The binding site on restriction subunit R of a bacterial type I restriction-modification system poses a problem of mixed chemistry. Nonpolar side chains from a helix and neighboring strands lie among lysines and glutamates, so a binder must cover the greasy groups without stripping water from charges it cannot pair.

Target sequence: MNEAETRAELIDPKLKACGWGVVEGSKVLREYNITAGKIQTGGGRGKREIADYMLVYKGIKLAVVEAKSAALEVGEGVMQAKKYAEKLKLQTTYSSNGEAIYQICMKTGEEGLVTDFFKP

Starting minibinder, 94 residues: RILYIKFKVEYEGSVSELIKIFEELGFSVEKLDSIAFTLLAFSKKTKKGELKVYATVWKNGKIVVLLASSKKNETVKVSSFEELKEVLLKIINQ

Here is the predicted structure of the unmutated complex.
């Protein structure tokens, strides 16, 4: 199962089951450009950085979800998830391969597997 | 098939010693400094693919070491950094 199939068949349904995109005021932004709302410091050319998912509640950006193929370890996305959450100043970030969900609290440094994404 | 993901062990030594350990195992290191943490991304090419380990040095001093493999069904449960090193050596020597 490739990443696109993992997102469509495993991650998207889990987000919906948690209420994301269903509960009033919640939104799931896809292919969120990390650099679109900010100019990189130093004036240099940076890499395009795109988060697979951005979870938004009542206009407030709460978390990124970095998706990986179900064939890969969920740890593959942890570095990108941490980088994106830092750049966006988010408190929570995730890496998921559809079967596992790895949650990272940016303030406390608590990180580990969880059963579900947080609910809106 | 039961998937075991060996995501984190806490490392109790210094950052400089941690880097030395991985360099002696043949890993290259990329360092990313930030306000909340320093991330050490260790990588090594092996016969079975690229082996990746992420060490996060959180602001409170906690060091979390995570095995991030590109191939799923090679996971082994580990509960300590020494067990993680043993797993890495087995993978390297395959």
């Amino acid at each position: 199962m490739n990443e696109a199939e993992t997102r469509a068949e495993l991650i998207d349904p889990k987000l919906k089951a948690c209420g994301w995109g269903v509960v009033e005021g919640s939104k799931v932004l896809r292919e969120y450009n990390i650099t679109a709302g900010k100019i990189q410091t130093g004036g240099g050319r940076g890499k395009r950085e795109i988060a697979d998912y951005m979870l938004v509640y009542k206009g407030i950006k709460l978390a990124v979800v970095e998706a990986k193929s179900a064939a890969l370890e969920v740890g593959e996305g942890v570095m990108q998830a941490k980088k994106y959450a830092e750049k966006l100043k988010l408190q929570t970030t995730y890496s998921s391969n559809g079967e596992a969900i790895y949650q990272i609290c940016m303030k406390t440094g608590e990180e580990g597997l969880v059963t579900d994404f947080f609910k809106p | 098939r039961i998937l075991y993901i060996k995501f984190k062990v806490e490392y109790e030594g210094s950052v400089s010693e941690l880097i030395k350990i991985f360099e002696e195992l043949g890993f290259s290191v990329e360092k990313l400094d930030s306000i909340a943490f320093t991330l050490l991304a260790f990588s090594k090419k092996t016969k079975k693919g690229e082996l990746k380990v992420y060490a996060t040095v959180w602001k409170n001093g906690k060091i979390v070491v995570l095995l991030a493999s590109s191939k799923k069904n090679e996971t082994v449960k580990v509960s300590s950094f020494e067990e993680l090193k043993e797993v890495l050596l087995k993978i390297i020597n395959q």

All structures and changes in binding described here are computational predictions, and none is confirmed by measurement.

The starting binder presents a sheet to the target. Its L39 and Y54 meet target M79, its L66 meets target V78, and its F37 and W58 lie against target K82 and M106. Each candidate carries binder mutations made in the parent, the best design up to that point.

## Candidate 1: L39R/K72Y

With L39R/K72Y present, the binder's hold on the target is predicted to loosen greatly. In the parent, L39 rests on target M79 and K72 forms a salt bridge with target E99. The mutations put a charge in the first contact and remove one from the second. No reliable complex emerges, so their effects cannot be separated, and the parent stays.

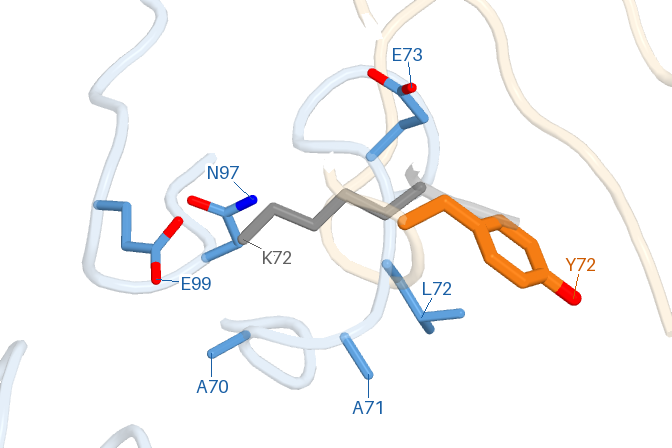
Binder K72Y near target A70, A71 and E99 in superimposed designs, with the old side chain gray, the new one orange and target residues blue. Each close-up shows one of several predicted models, with close polar atoms joined by dashes; the discussion ignores those that don't recur across predictions.

## Candidate 2: I5V/L32A

Our model suggests that I5V/L32A has little effect on recognition of the target. Binder I5 and L32 only graze target E73 and K83, so the smaller replacements, which make no lasting contact, probably give up little. The binder also shifts, and its F7 leaves target V74, Y102 and L113 at no evident net cost. Neither mutation is kept.

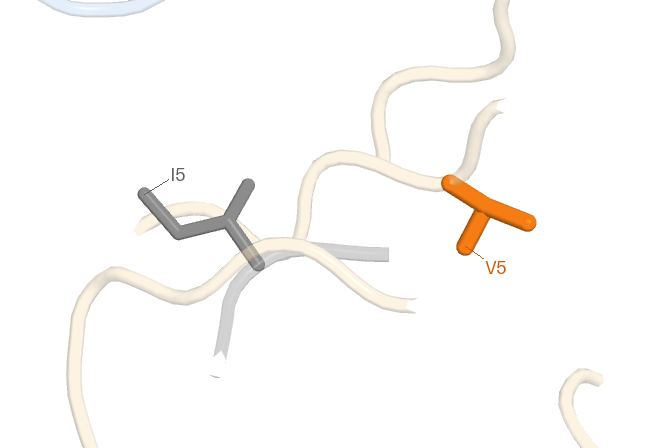
Binder I5V in superimposed designs, with no target residue close enough to draw.

## Candidate 3: I5W/F37R

It seems that I5W/F37R, placed in the parent, is highly unfavorable to predicted binding. The ring of binder F37 lies against target K82 and M106, and arginine would bring a positive charge beside that lysine. Tryptophan also adds bulk at binder position 5. Either could explain the lack of a dependable binding geometry, and both are dropped.

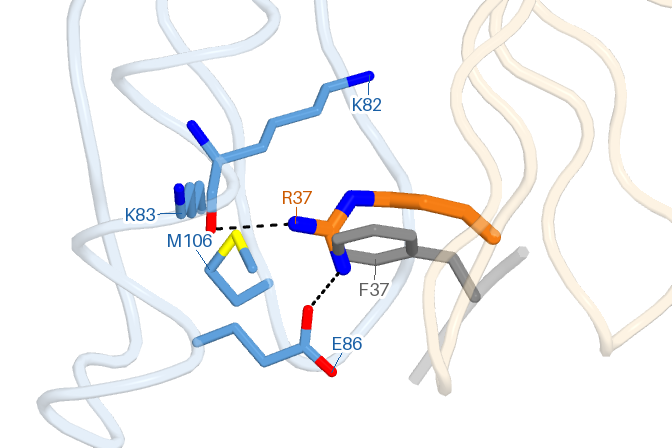
Binder F37R beside target K82, K83, E86 and M106.

## Candidate 4: L39V/W58R/K71N/T75E

By prediction, L39V/W58R/K71N/T75E likely disfavors complex formation by a wide margin. In the parent, W58 touches target K82, I104 and M106 and hydrogen-bonds to target E111 and the G109 backbone. Arginine is a poor mimic of that broad ring, while valine shortens the reach toward target M79. Binder K71 and T75 merely brush target E73. With no settled complex to apportion the loss, all four mutations are set aside.

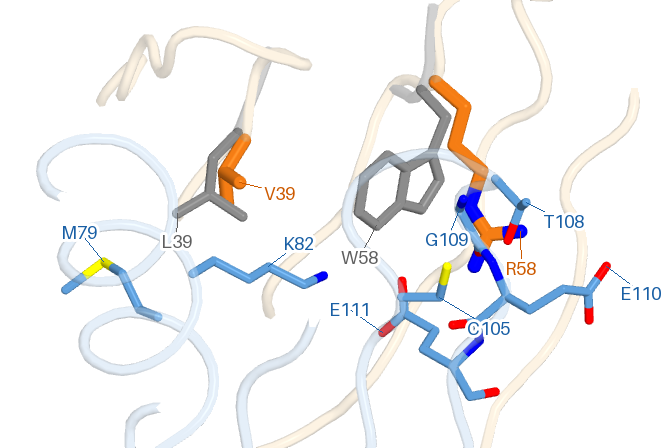
Binder W58R and L39V in superimposed designs, near target M79, K82, G109 and E111.

## Candidate 5: W58D/A68V

In predicted binding, the W58D/A68V variant is severely impaired. Aspartate removes the ring at binder position 58 and would set a negative charge near target E111. Valine enlarges a residue that just reaches target G75 and E76. The lost tryptophan is a plausible cause, but it is not tested alone and the binder cannot be placed reliably. The parent is retained.

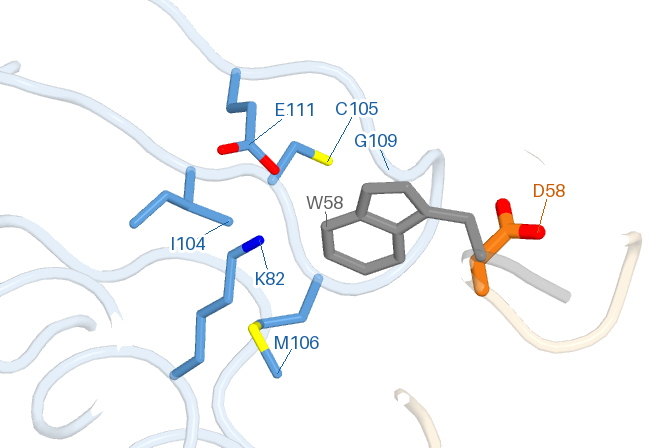
Binder W58D among target K82, I104, M106 and E111.

## Candidate 6: I5P/K52M/V64A/L66A

Provided I5P/K52M/V64A/L66A is present, the binder's hold is expected to loosen sharply. The alanines trim side chains that rest on target E111 and V78, whereas binder K52 has little contact to lose. Proline lacks a backbone NH and may also disturb the binder's first strand. The modelled arrangement is too uncertain to distinguish lost packing from a damaged sheet, and nothing is carried forward.

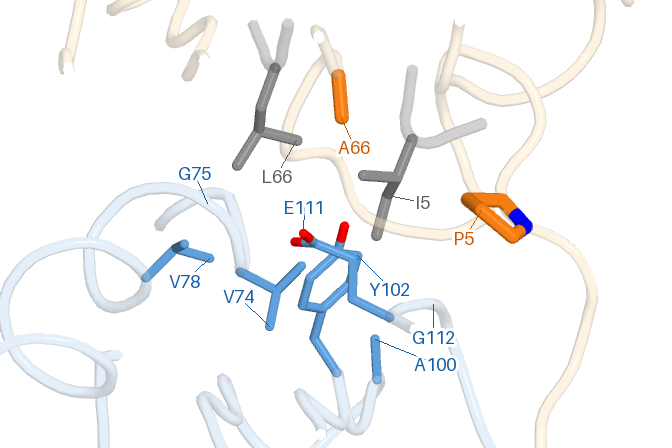
Binder L66A and I5P near target V74, V78, Y102 and E111.

## Candidate 7: K8R/K72Y

Our model suggests that K8R/K72Y enhances recognition of the target, and this candidate becomes the parent. Binder R8 keeps the hydrogen bond to the backbone of target E111. Binder Y72 gives up the lysine's contacts with target A70, A71 and E99 and only skims target E73. Elsewhere, the backbone of binder A36 gains a hydrogen bond to target E86, while binder F7 leaves target V74, Y102 and L113.

These contacts do not readily explain the gain. Since K72Y is tolerated here, however, L39R becomes the likelier culprit in candidate 1.

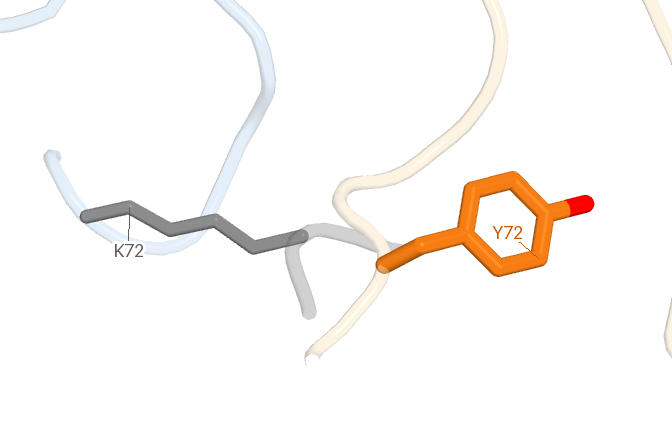
Binder K72Y in superimposed designs, with no target residue near enough to show.

## Candidate 8: K71H

In the model, K71H seems largely inconsequential for binding. Neither lysine nor histidine makes a persistent contact from this loop position, which probably explains the indifference. Binder Y4 and S70 pick up target L72 and binder K6 meets target E73, while binder A36 loses its hydrogen bond. The parent keeps its lysine.

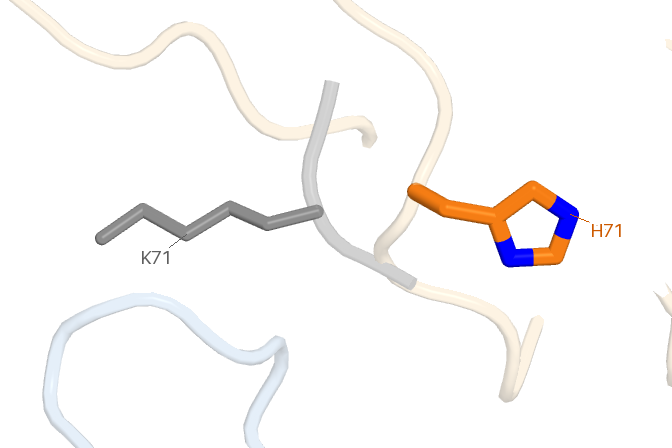
Binder K71H in superimposed designs, with no target residue within drawing range.

## Candidate 9: I2V/V64Y

I2V/V64Y is predicted to strongly disfavor complex formation. Binder I2 has no regular partner in the parent, whereas binder V64 sits against target E111. The much larger tyrosine may crowd that spot, although no trustworthy complex is available to confirm a clash. Both mutations are discarded.

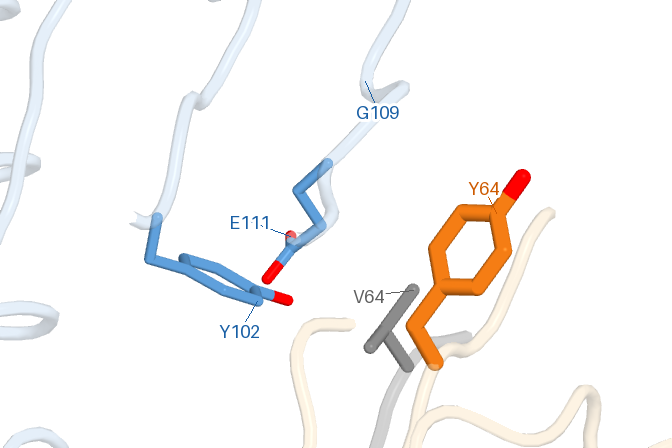
Binder V64Y beside target Y102, G109 and E111.

## Candidate 10: A36R/F37P/Y54N/L66I

In computed binding, the A36R/F37P/Y54N/L66I variant is improved, and it replaces the parent. Binder N54 and I66 preserve the contacts with target M79 and V78, respectively. Binder P37 keeps target M106 but releases K82, and binder R36 only brushes target E86, where alanine made a backbone hydrogen bond.

Nearby, binder I35 settles on target E86 and binder L39 reaches target K82 and K83. This added packing along the helix may outweigh the losses, which include binder W58 against target K82 and the salt bridge from binder K62 to target E110. No single mutation can take the credit.

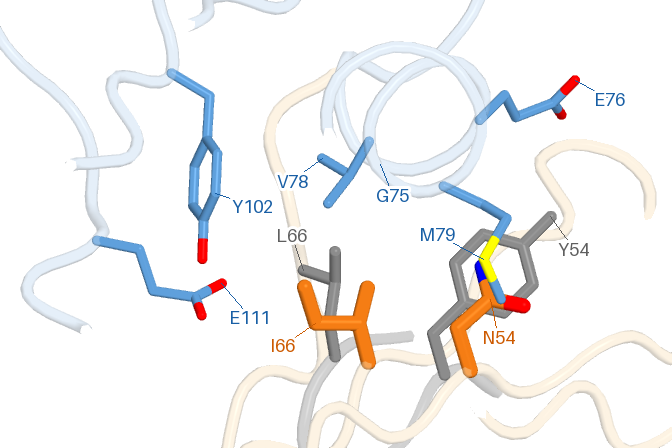
Binder L66I and Y54N near target V78, M79 and Y102.

## Candidate 11: Y4M/I35E

Provided Y4M/I35E is present, the binder's hold is predicted to tighten, so both mutations are carried forward. Neither new side chain does much directly: M4 loses the tyrosine's faint contacts, and E35 touches target E86 less than isoleucine did. Instead the binder shifts, bringing its L32 onto target K83 and its D33 into a salt bridge with target K87, while its R8 loses contacts with target Y102 and E111. The benefit may come from this repositioning.

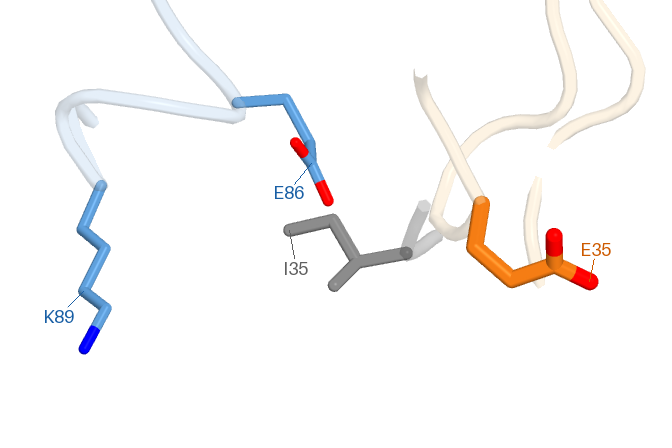
Binder I35E beside target E86 and K89.

## Candidate 12: S34K/N54M

Our model suggests that S34K/N54M greatly hinders recognition of the target. In the parent, S34 grazes target E86 and N54 lies against target M79. A lysine near an acid and a methionine near another methionine both look reasonable, yet no convincing complex forms. The parent's contacts do not explain the result, and the pair is rejected.

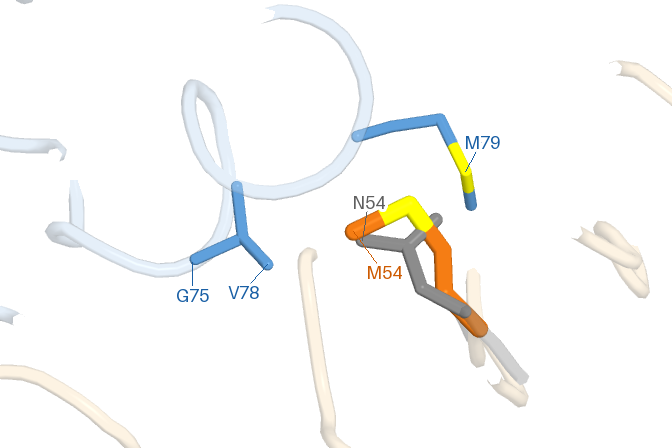
Binder N54M near target G75, V78 and M79.

## Candidate 13: K6F/V64K/A68Q/S70N

It seems that K6F/V64K/A68Q/S70N is very unfavorable to modelled binding. Binder F6 gains packing on target V74, G75, Y102 and L113, and binder N70, like the serine, hardly reaches the target. Binder K64 trades packing on target E111 for a hydrogen bond to the G109 backbone, and binder Q68 bonds to the backbone of target G75 instead of E76.

Meanwhile, binder W58 loses its hydrogen bond to target E111, and binder T56 and D33 lose packing on target K82 and K87. New contacts at one edge apparently cannot repay the disruption elsewhere, and the parent stands.

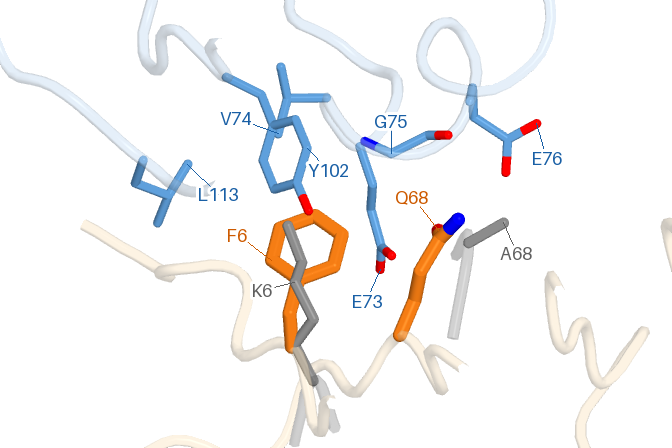
Binder A68Q and K6F in superimposed designs, near target V74, G75, E76, Y102 and L113.

## Candidate 14: T56W/K62E

T56W/K62E is expected to disfavor complex formation heavily. Binder T56 both touches and hydrogen-bonds to target K82, a role for which tryptophan may be too large. Binder K62 pairs with target E110 in this parent, so glutamate would turn attraction into repulsion. Either change might account for the poorly defined complex, and neither is adopted.

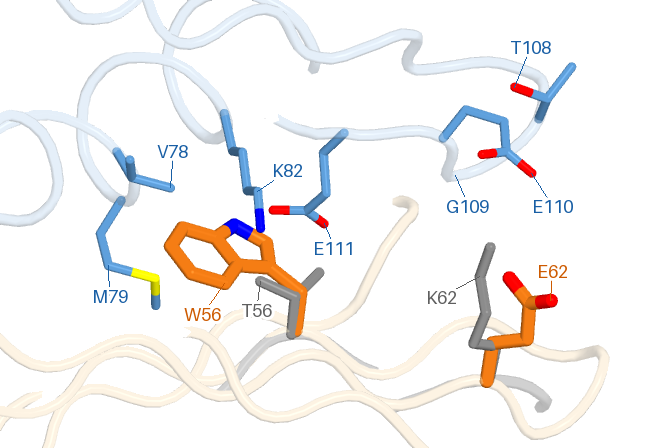
Binder T56W and K62E in superimposed designs, near target M79, K82, G109 and E110.

## Candidate 15: N54M/K71M

As far as predicted binding goes, the N54M/K71M variant is badly impaired. The mutations replace residues that rest on target M79 and E73, and the binder finds no clear placement. N54M is shared with candidate 12, which casts suspicion on it without isolating it. Size alone is an unlikely reason, since the larger tyrosine occupies this position in earlier parents. The parent is unchanged.

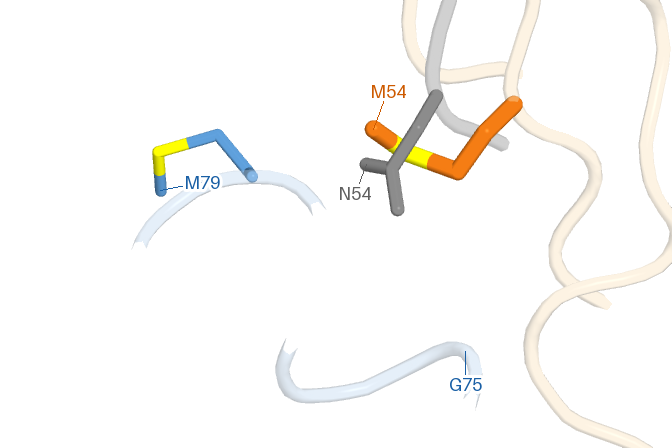
Binder N54M beside target G75 and M79.

## Candidate 16: L32I/W58T/V64S/Y72R

With L32I/W58T/V64S/Y72R in place, the binder's hold is predicted to loosen drastically. All four positions touch the target in the parent, with binder L32 on target K83 and binder Y72 now on target L113. Threonine is probably too small to cover target I104 and M106 as tryptophan does, and serine offers target E111 less surface than valine. No credible complex is available to check this reasoning, and the mutations are dropped.

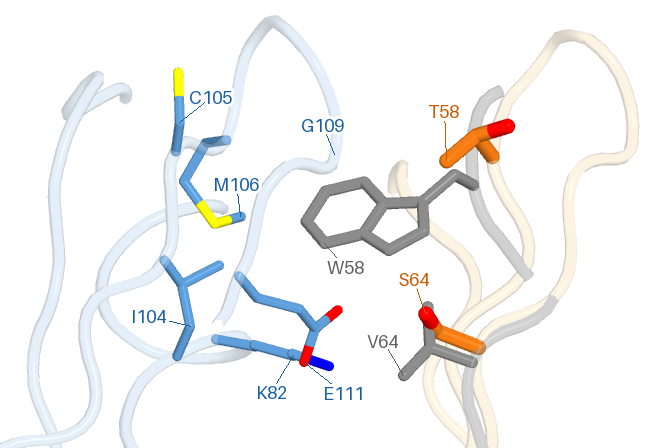
Binder W58T and V64S in superimposed designs, near target K82, I104, M106 and E111.

## Candidate 17: P37F

Our model suggests that P37F enhances recognition of the target, and the mutation is kept. Proline touches only target M106, whereas the restored phenylalanine spans target K82, E86 and M106, plausibly covering the carbon stems of the charged side chains. Binder I2 also reaches target V74 and Y102, and the backbone of binder R1 bonds to target E73, although binder D33 and W58 part from target K87 and K82, respectively. Because this mutation stands alone, the gain is its own, which suggests that candidate 10 advances despite its proline.

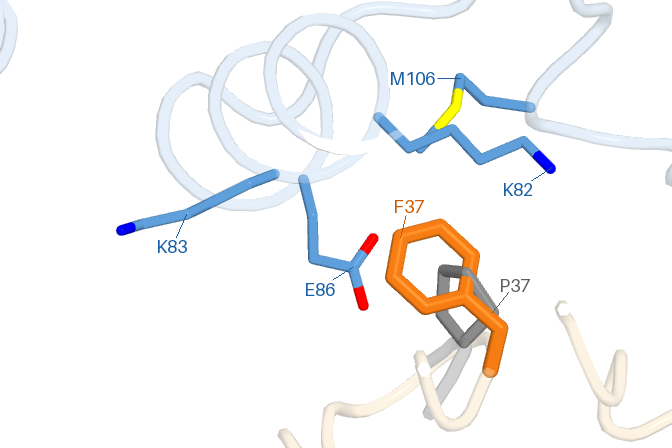
Binder P37F beside target K82, K83, E86 and M106.

## What the site asks of a binder

Candidate 17 is the best design overall, with predicted binding far better than that of the start. It differs from the start by Y4M/K8R/I35E/A36R/Y54N/L66I/K72Y.

Final sequence: RILMIKFRVEYEGSVSELIKIFEELGFSVEKLDSERFTLLAFSKKTKKGELKVNATVWKNGKIVVILASSKYNETVKVSSFEELKEVLLKIINQ

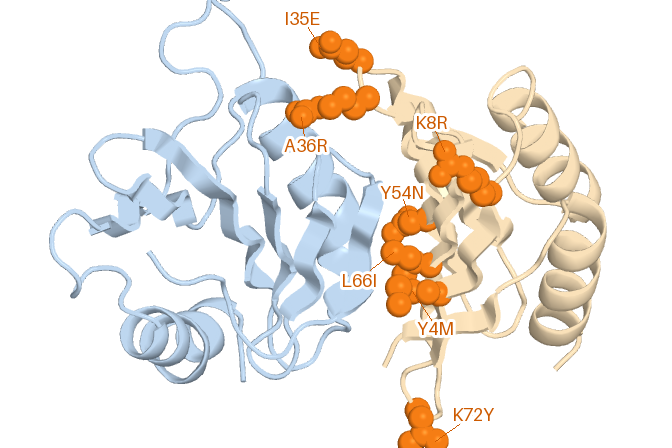
The whole final complex, with the target pale blue, the binder pale orange and side chains that differ from the start as orange spheres.

The predictions favor a sheet that brings two aromatic side chains to the region around target M106. Binder F37 has the most direct support. Binder W58 covers target I104, M106 and G109 while hydrogen-bonding to E111, and every candidate that replaces it fares far worse, though always with other mutations present.

Around these rings, the predictions favor aliphatic side chains: binder L39 on target M79 and K82, binder V64 on target E111, and isoleucine or leucine at binder position 66 on target V78. Small polar residues also fit, with binder N54 against target M79 and binder T56 bonded to target K82. At the rim, binder loop residues 34 to 36 hydrogen-bond to target E86, with binder R36 adding a salt bridge. Binder K62 bonds to the target backbone, and binder I2 covers target V74, Y102 and L113.

The changes to avoid are inferred from combined mutations. They include arginine at binder position 37 or 39, methionine at 54, loss of W58, smaller, bulkier or charged replacements for V64, and a large ring at 56 together with an acid at 62. The modelled site tolerates some rearrangement at its edges, but favors keeping the central packing intact.